The starting design is a nanobody directed at the regulatory protein SoxS from Rhodobacterales, and the prediction finds no reliable way for it to sit on that target. Nothing here was measured: every structure and outcome is computed. Residues are numbered sequentially along each chain shown, not by an antibody scheme.

Target sequence: MIRKISALLFLWVASATFSTAGTELVMVEEPGCVYCMRWNTEVGPIYPKTPEGQAAPLRRIDLTESLPADLSFRSRPVFTPTFVLMRDGQEVSRIEGYMGDNLFWGMLGMMFEQNSVHRSGG

Starting nanobody: QVQLQESGGGLVQAGGSLRLSCAASGSTGSIFAMGWYRQAPGKEREQVAGIFSSGRIFYADSVKGRFTISRDNDTVYLQMNSLKPEDTAVYYCAALPLGTDGTRLFPLYWGQGTQVTVSS

The two are predicted to dock like this:
């Protein structure tokens, strides 16, 4: 009686964890947020193409869920949208709310300057 | 707390002019930005013009070349020329004081609003 032992090889799929080590911009959003939808329409499509978006890639989180364990906020966000500048997962500064693209870009630029975020070409 | 006092709204014929002013007072430190928003019936509130403490200015595309914002200390002005019926709205003064980190939108302080009506 020949017993065939089938060894199940667990292939480790090397998930390339794309750590955004260093700087990222965290957008805290929630379902039904009107100003989040306005940001998504007015800024969202162009943000990754800008020097700002390249210096601080966007990361989205949902306020109605548990906050990610890899992010350390100074306080739990209470407004949507809230944009949190993170350096190595630590909150450096935040913009609470969205009241139009011009104010957003002005505030983002000031926040980046105050926190030494280098913007290539800009 | 910042209190905002608006003036200068009213009724004007198309092609006419109005000058809005808004004085900010209160116990806050520096004001990062001051400006004007407007809300027409059935529409969302939109930016019209703003001025940062750095002196940087912005305008909505719909008002460029017709509106001029200026600031003297804690008073902001909006000179509105060549007014159109589409400019009919409640105009709100807004002020954003600097927080500790200098980038907070909240609390954004609002005036009570002033009606601007442009008749054709």
């Amino acid at each position: 009686m020949i017993r065939k032992i089938s060894a199940l090889l667990f292939l480790w799929v090397a998930s390339a964890t794309f750590s955004t080590a260093g700087t990222e911009l965290v957008m805290v959003e929630e379902p039904g947020c009107v100003y989040c939808m306005r940001w998504n329409t007015e800024v969202g499509p162009i943000y990754p193409k800008t020097p700002e978006g390249q210096a601080a890639p966007l990361r989205r989180i949902d306020l109605t869920e548990s906050l990610p364990a890899d992010l350390s906020f100074r306080s739990r966000p209470v407004f949507t949208p809230t944009f949190v500048l993170m350096r190595d997962g630590q909150e450096v500064s935040r913009i609470e709310g969205y009241m139009g693209d011009n104010l957003f870009w002005g505030m983002l630029g000031m926040m980046f300057e105050q926190n030494s975020v280098h913007r290539s070409g800009g | 707390q910042v209190q905002l006092q608006e003036s200068g709204g009213g009724l004007v014929q198309a092609g006419g002019s109005l000058r809005l002013s808004c004085a900010a007072s209160g116990s806050t430190g520096s004001i990062f930005a001051m400006g004007w928003y407007r809300q027409a019936p059935g529409k969302e509130r939109e930016q019209v013009a703003g001025i940062f403490s750095s002196g940087r200015i912005f305008y909505a595309d719909s008002v460029k070349g017709r509106f001029t914002i200026s600031r003297d200390n804690d008073t902001v002005y909006l000179q509105m020329n060549s007014l159109k019926p589409e400019d009919t709205a409640v105009y709100y003064c807004a002020a954003l004081p600097l927080g500790t980190d200098g980038t907070r939108l909240f609390p954004l302080y609002w005036g009570q609003g002033t009606q601007v009506t442009v008749s054709s």

The first candidate makes A33F in the binder's CDR1 loop, with L96A and F106Y in CDR3. Without a settled pose, the old residues have no known partners. The set is computed to be favorable and becomes the best design so far. F33 now rests on the target's helical L103, while A96 and Y106 make no consistent contact. A phenyl ring against leucine is a plausible hydrophobic anchor, although the three changes share the credit.

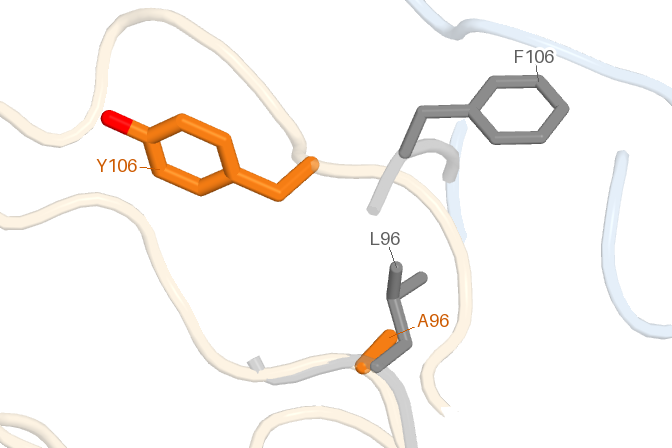
F106Y and L96A, with old side chains gray and new ones orange; target residues are blue in these close-ups, but none is near enough to appear here. Each close-up shows one of several predicted models, with close polar atoms joined by dashes; the description keeps to bonds found in a majority of the models.

The next candidate pairs F33Y with F58D in CDR2, replacing the rings that lie against the target's L103 and N102, respectively. The pair is computed to be strongly unfavorable. No dependable pose remains. Both changes add polarity where a nonpolar ring made contact, and either could be responsible.

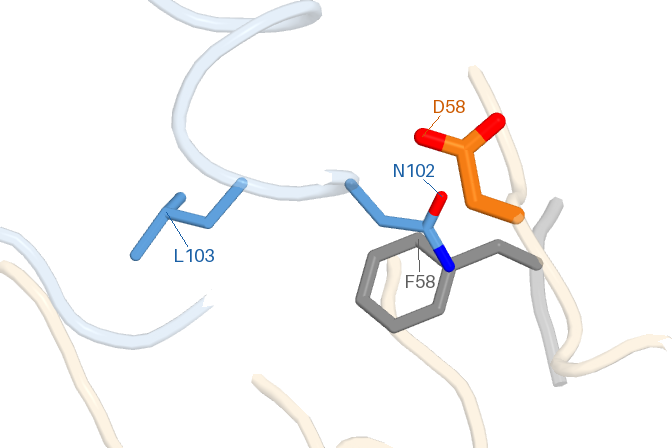
F58D beside the target's N102 and L103.

F33Y is then made alone, adding only a hydroxyl to the ring on the target's L103. This is computed to be strongly unfavorable, and the pose again becomes uncertain. The hydroxyl may lack room or a hydrogen-bond partner beside the leucine. Since F33Y is enough to explain the previous result, the effect of F58D remains unknown.

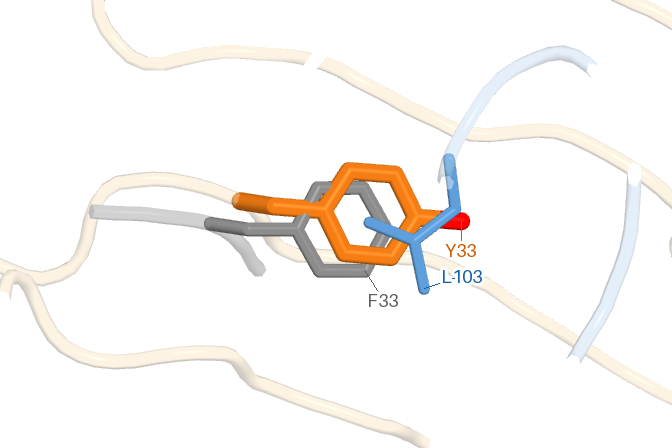
F33Y beside the target's L103.

In CDR2, F52D replaces a ring that covers the target's L103 and G106. The change is computed to be highly unfavorable, leaving no reliable pose. Glycine has no side chain, so it offers a flat patch of helix for a ring to lie on. Aspartate probably loses that fit and brings a charge that is costly to bury.

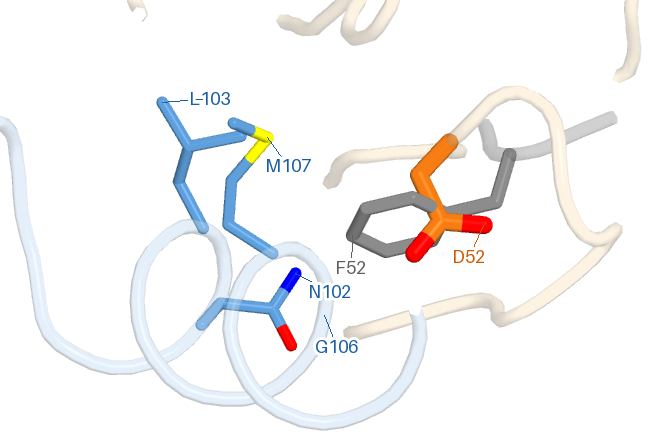
F52D with the target's N102, L103, G106 and M107.

F58W enlarges the ring on the target's N102, and G102R replaces a CDR3 glycine that grazes the target's Q114. Together they are computed to be about neutral and are not kept. W58 still meets N102, and the arginine only brushes the target's S93 and Q114. The binder's T103 gains contact with the target's R74, but its Q47 loses a hydrogen bond to the backbone of target L103, and its R104 loses a salt bridge to target E96. Gains and losses may cancel.

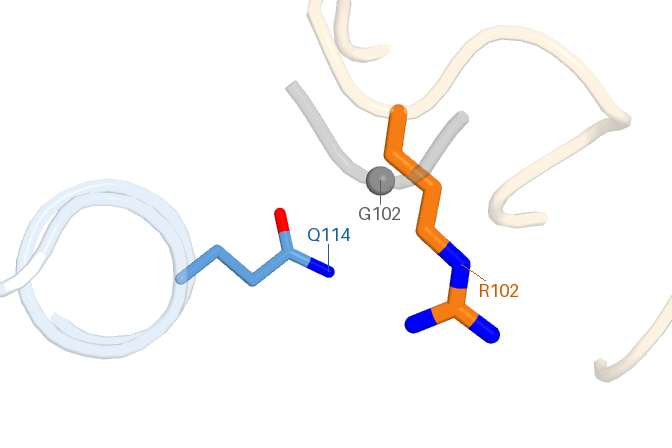
G102R near the target's Q114.

Another candidate combines F32L, F33L and L98I. The binder's F32 lies across the target's G106, M107 and M110, F33 is on L103, and L98 is on M110. The trio is computed to be very unfavorable, and the binder cannot be placed reliably. All three residues remain hydrophobic, which suggests that size and shape also matter along this helix.

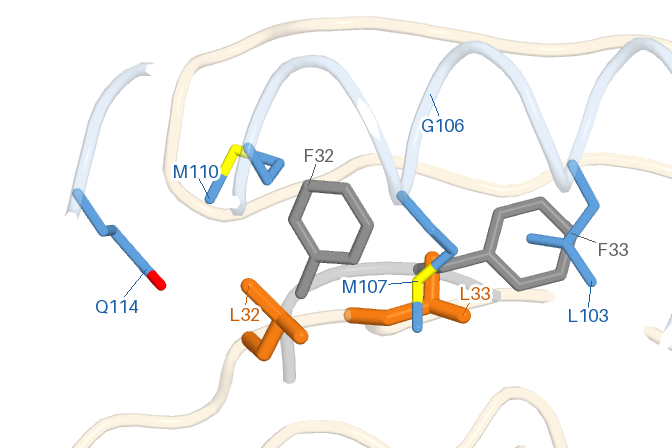
F32L and F33L with the target's L103, G106, M107, M110 and Q114.

G102P and L105P put two prolines into CDR3, where the glycine skims the target's Q114 and the leucine contacts its I95 and M107. The pair is computed to be strongly favorable and is carried forward. The pose shifts: the backbone of P102 hydrogen-bonds to the target's R74, and P105 lies against the target's strand residue R94. The binder's Y106 now reaches target M110 and M111, and its R104 escapes a like-charge encounter with target R94. Binder Q47 trades hydrogen bonds to the backbone of target N102 and L103 for a new one to N102. Proline restricts the backbone, so the two may hold the loop in a shape that fits, though neither is tested alone.

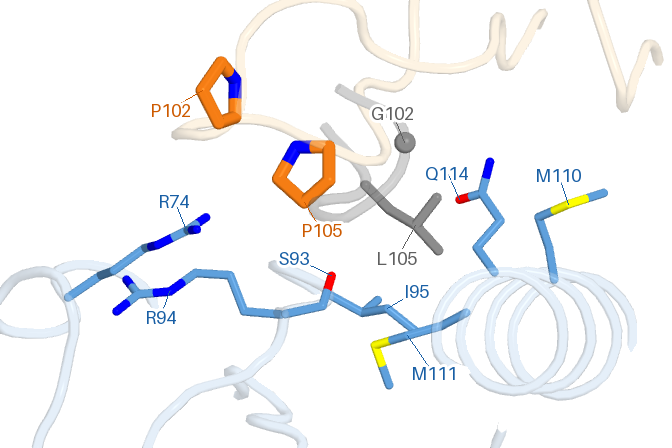
G102P and L105P with the target's R74, R94, I95, M110, M111 and Q114.

Between those prolines, T103N replaces a threonine with no consistent target partner. The change is computed to be favorable and joins the best design so far. The binder's N103 settles against R74, in a target loop. Its polar amide, carried on a side chain unbranched at the β-carbon, may reach the arginine more easily than threonine can.

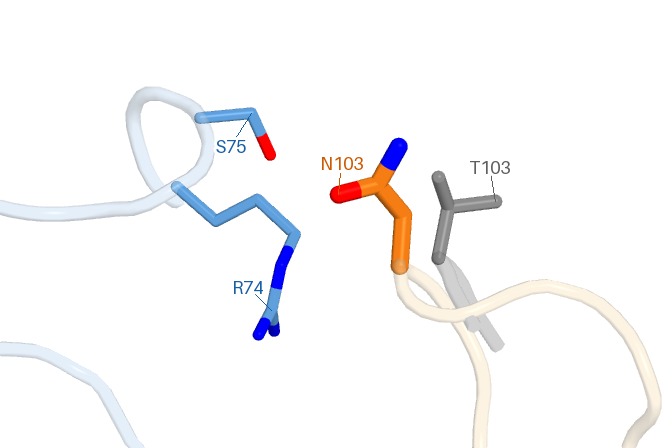
T103N beside the target's R74 and S75.

F33I, P105V and Y106H come next. F33 contacts the target's L103 and P105 its R94, while Y106 spans the target's M107, M110, M111 and Q114 and hydrogen-bonds to that glutamine. This combination is computed to be highly unfavorable. No settled pose is found, perhaps because the changes reduce hydrophobic coverage of the helix and loosen CDR3 at once.

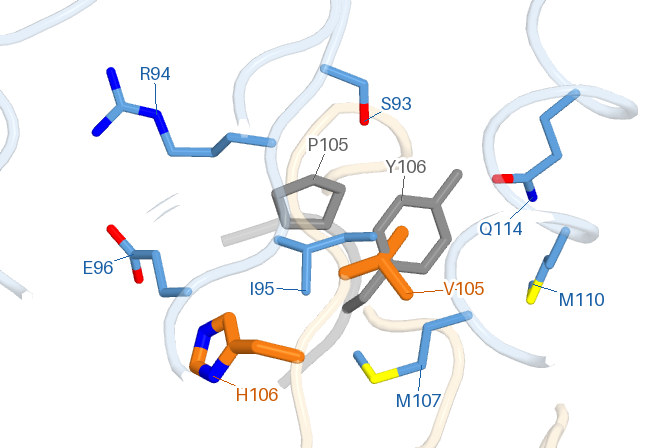
Y106H and P105V with the target's R94, I95, E96, M107, M110 and Q114.

The following candidate carries F32G, L98Y and P105K. The old residues touch the target's M107 and M110, M110 alone, and R94, respectively. It is computed to be strongly unfavorable. Y98 reaches the target's M110 and Q114, and K105 forms a salt bridge with its E96, but G32 hardly meets M110. The binder's R104 loses its own bridge to E96 and nears the like-charged target R74, while binder N103 and R45 lose contact with target R74 and M99. The new contacts apparently cannot repay the missing ring and the disturbed loop.

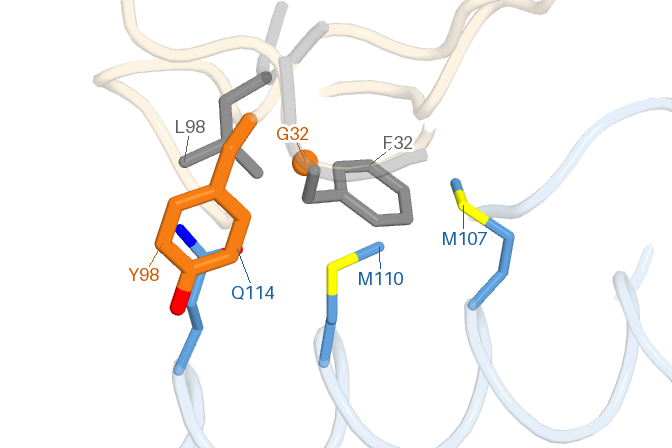
L98Y and F32G with the target's M107, M110 and Q114.

A96K lengthens a residue that just reaches the target's M107, and L98I reshapes one that rests on its M110. The effect is computed to be very unfavorable. K96 presses against M107, but I98 has no lasting contact. The binder's Y106 loses its packing on target M111 and Q114, and the R104 salt bridge breaks. Crowding by lysine or isoleucine's branching near the backbone could be displacing CDR3.

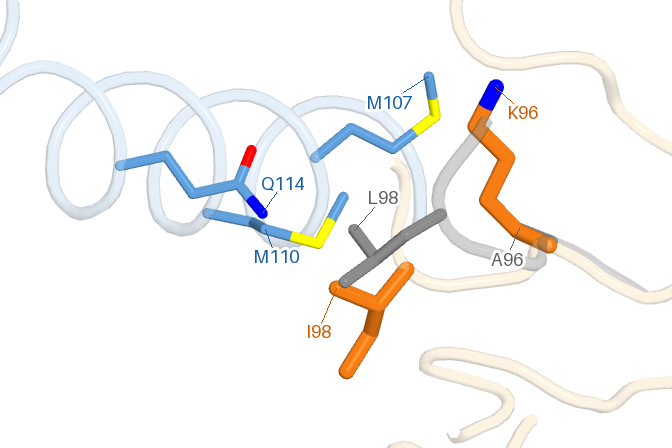
L98I and A96K with the target's M107, M110 and Q114.

N103V exchanges the binder's amide beside target R74 for a nonpolar side chain. It is computed to be unfavorable. Valine only skims the target's R74, S75 and R94, and the binder's P105 comes off R94. Valine and threonine both branch at the β-carbon and both do less well than asparagine, suggesting that this shape suits the site poorly.

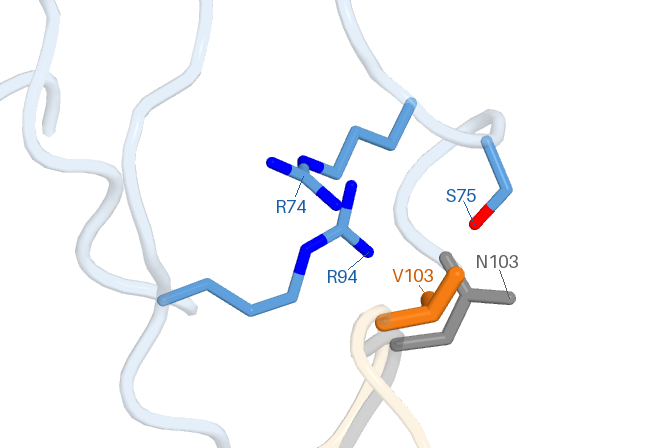
N103V with the target's R74, S75 and R94.

F33I, P105S and Y106D alter the binder's contacts with the target's L103, its R94, and its helix from M107 to Q114. The set is computed to be strongly unfavorable and yields no reliable pose. Aspartate is a poor chemical match for methionines, but the loss of F33 or the proline could also account for the result.

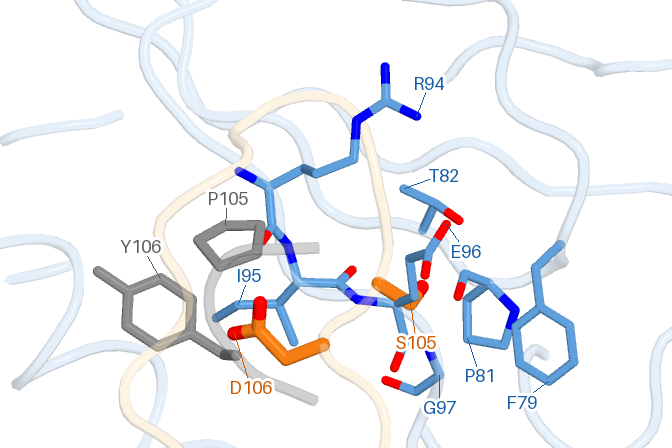
Y106D and P105S, superimposed on the preceding best design near the target's R94, I95 and E96.

F33Y, F52H and Y106L change the two rings on the target's L103, one of which also covers its G106, and the ring spanning its M107 to Q114. This candidate is computed to be highly unfavorable, with no trustworthy placement. F33Y already unsettled the pose by itself, so little can be inferred about its companions.

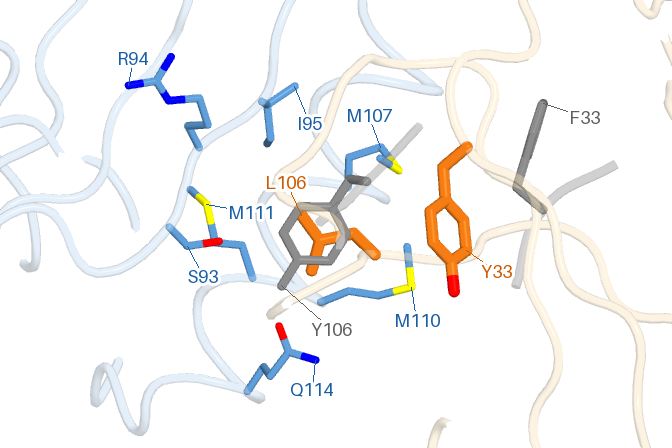
Y106L and F33Y with the target's R94, I95, M107, M110, M111 and Q114.

L98E and N103H replace the binder residues lying on the target's M110 and R74. The pair is computed to be unfavorable. H103 stays on R74 and hydrogen-bonds to the backbone of target V92 and R94. However, E98 scarcely reaches M110, and the binder's P105 leaves R94. The added hydrogen bonds may not offset the lost hydrophobic packing.

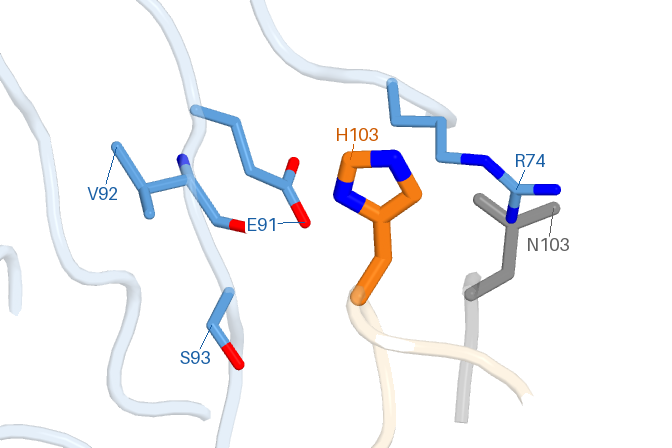
N103H with the target's R74, E91, V92 and S93.

A96Y places a ring where alanine grazes the target's M107, and N103L replaces the asparagine on target R74. Together they are computed to be very unfavorable. Y96 contacts M107, but the new leucine only brushes target R94, and the binder's Y106 loses its packing on target M111 and Q114. A96K was accompanied by the same loss, hinting that bulk at position 96 displaces Y106.

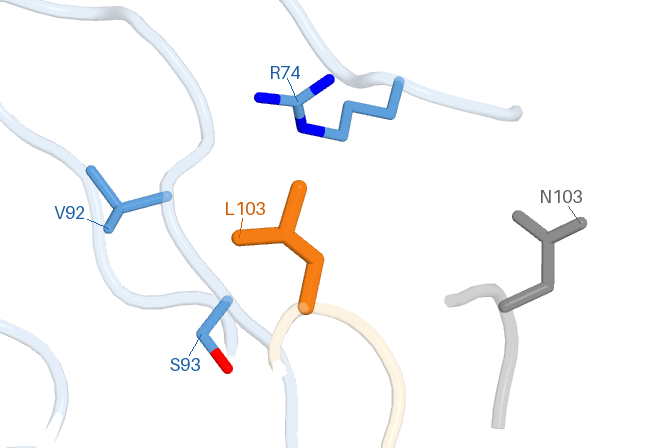
N103L with the target's R74, V92 and S93.

F58Q removes the ring on the target's N102, while P102D and N103W replace the binder residues that meet its R74. The three are computed to be strongly unfavorable, and the pose is no longer defined. Aspartate might attract an arginine, but any such gain seems outweighed by a looser loop, a bulky tryptophan or the missing ring.

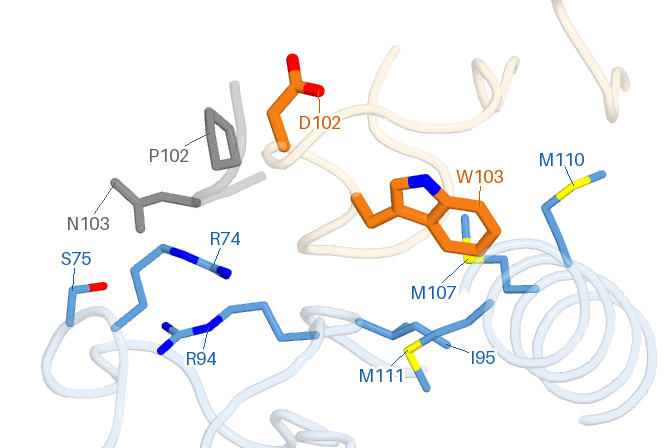
N103W and P102D, superimposed on the preceding best design near the target's R74, S75 and R94.

R56L changes a CDR2 residue in glancing contact with the target's N102, and Y106L replaces the tyrosine across its M107, M110, M111 and Q114. This pair is computed to be highly unfavorable. L56 has no regular partner. L106 keeps the methionines and makes a backbone hydrogen bond with target R94, but it no longer reaches Q114, and the R104 salt bridge is lost. Tyrosine's length and hydroxyl probably matter, although R56L may contribute.

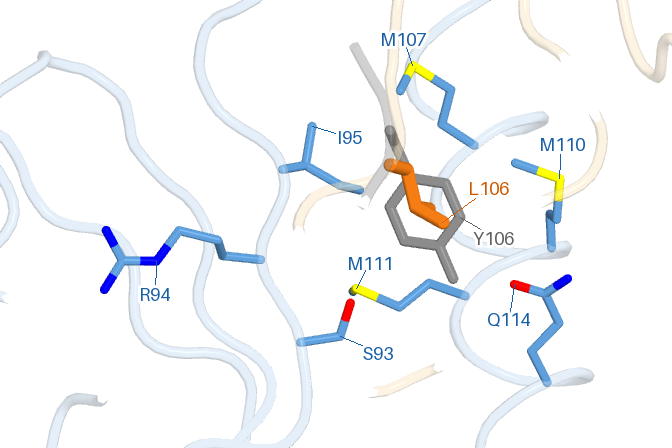
Y106L with the target's R94, I95, M107, M110, M111 and Q114.

The best design overall carries A33F, L96A, G102P, T103N, L105P and F106Y. Relative to the start it is computed to be far more favorable, and its interface is predicted with confidence.

Final nanobody: QVQLQESGGGLVQAGGSLRLSCAASGSTGSIFFMGWYRQAPGKEREQVAGIFSSGRIFYADSVKGRFTISRDNDTVYLQMNSLKPEDTAVYYCAAAPLGTDPNRPYPLYWGQGTQVTVSS

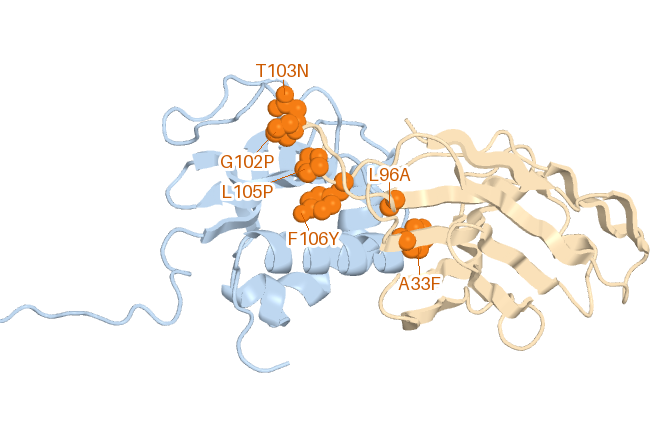
The final complex, with the target pale blue, the binder pale orange and the side chains that differ from the start as orange spheres.

The predictions favor a binder that covers the target's helix from N102 to Q114 with well-fitted, mostly aromatic side chains. The binder's F33 and F52 sit on L103, F32 and L98 cover the M107 and M110 patch, and Y106 extends to M111 and Q114. F33 and F52 have the clearest support, because adding a hydroxyl to the first or putting aspartate at the second is enough to lose the pose. Around the helix, binder Y37, R45, L108 and W110 surround target M99, Q47 hydrogen-bonds to target D101, and E44 pairs with target R38, though none of these is varied.

Beside the target's loop and strand, the predictions favor prolines at binder positions 102 and 105, asparagine at 103 against R74, and R104 paired with E96. They tend to disfavor β-branching at 103 and, with less certainty because other changes came along, bulk at 96, a charge at 98 and smaller side chains at 32, 33 and 106. On this target, a new contact seldom appears to make up for disturbed packing along the helix.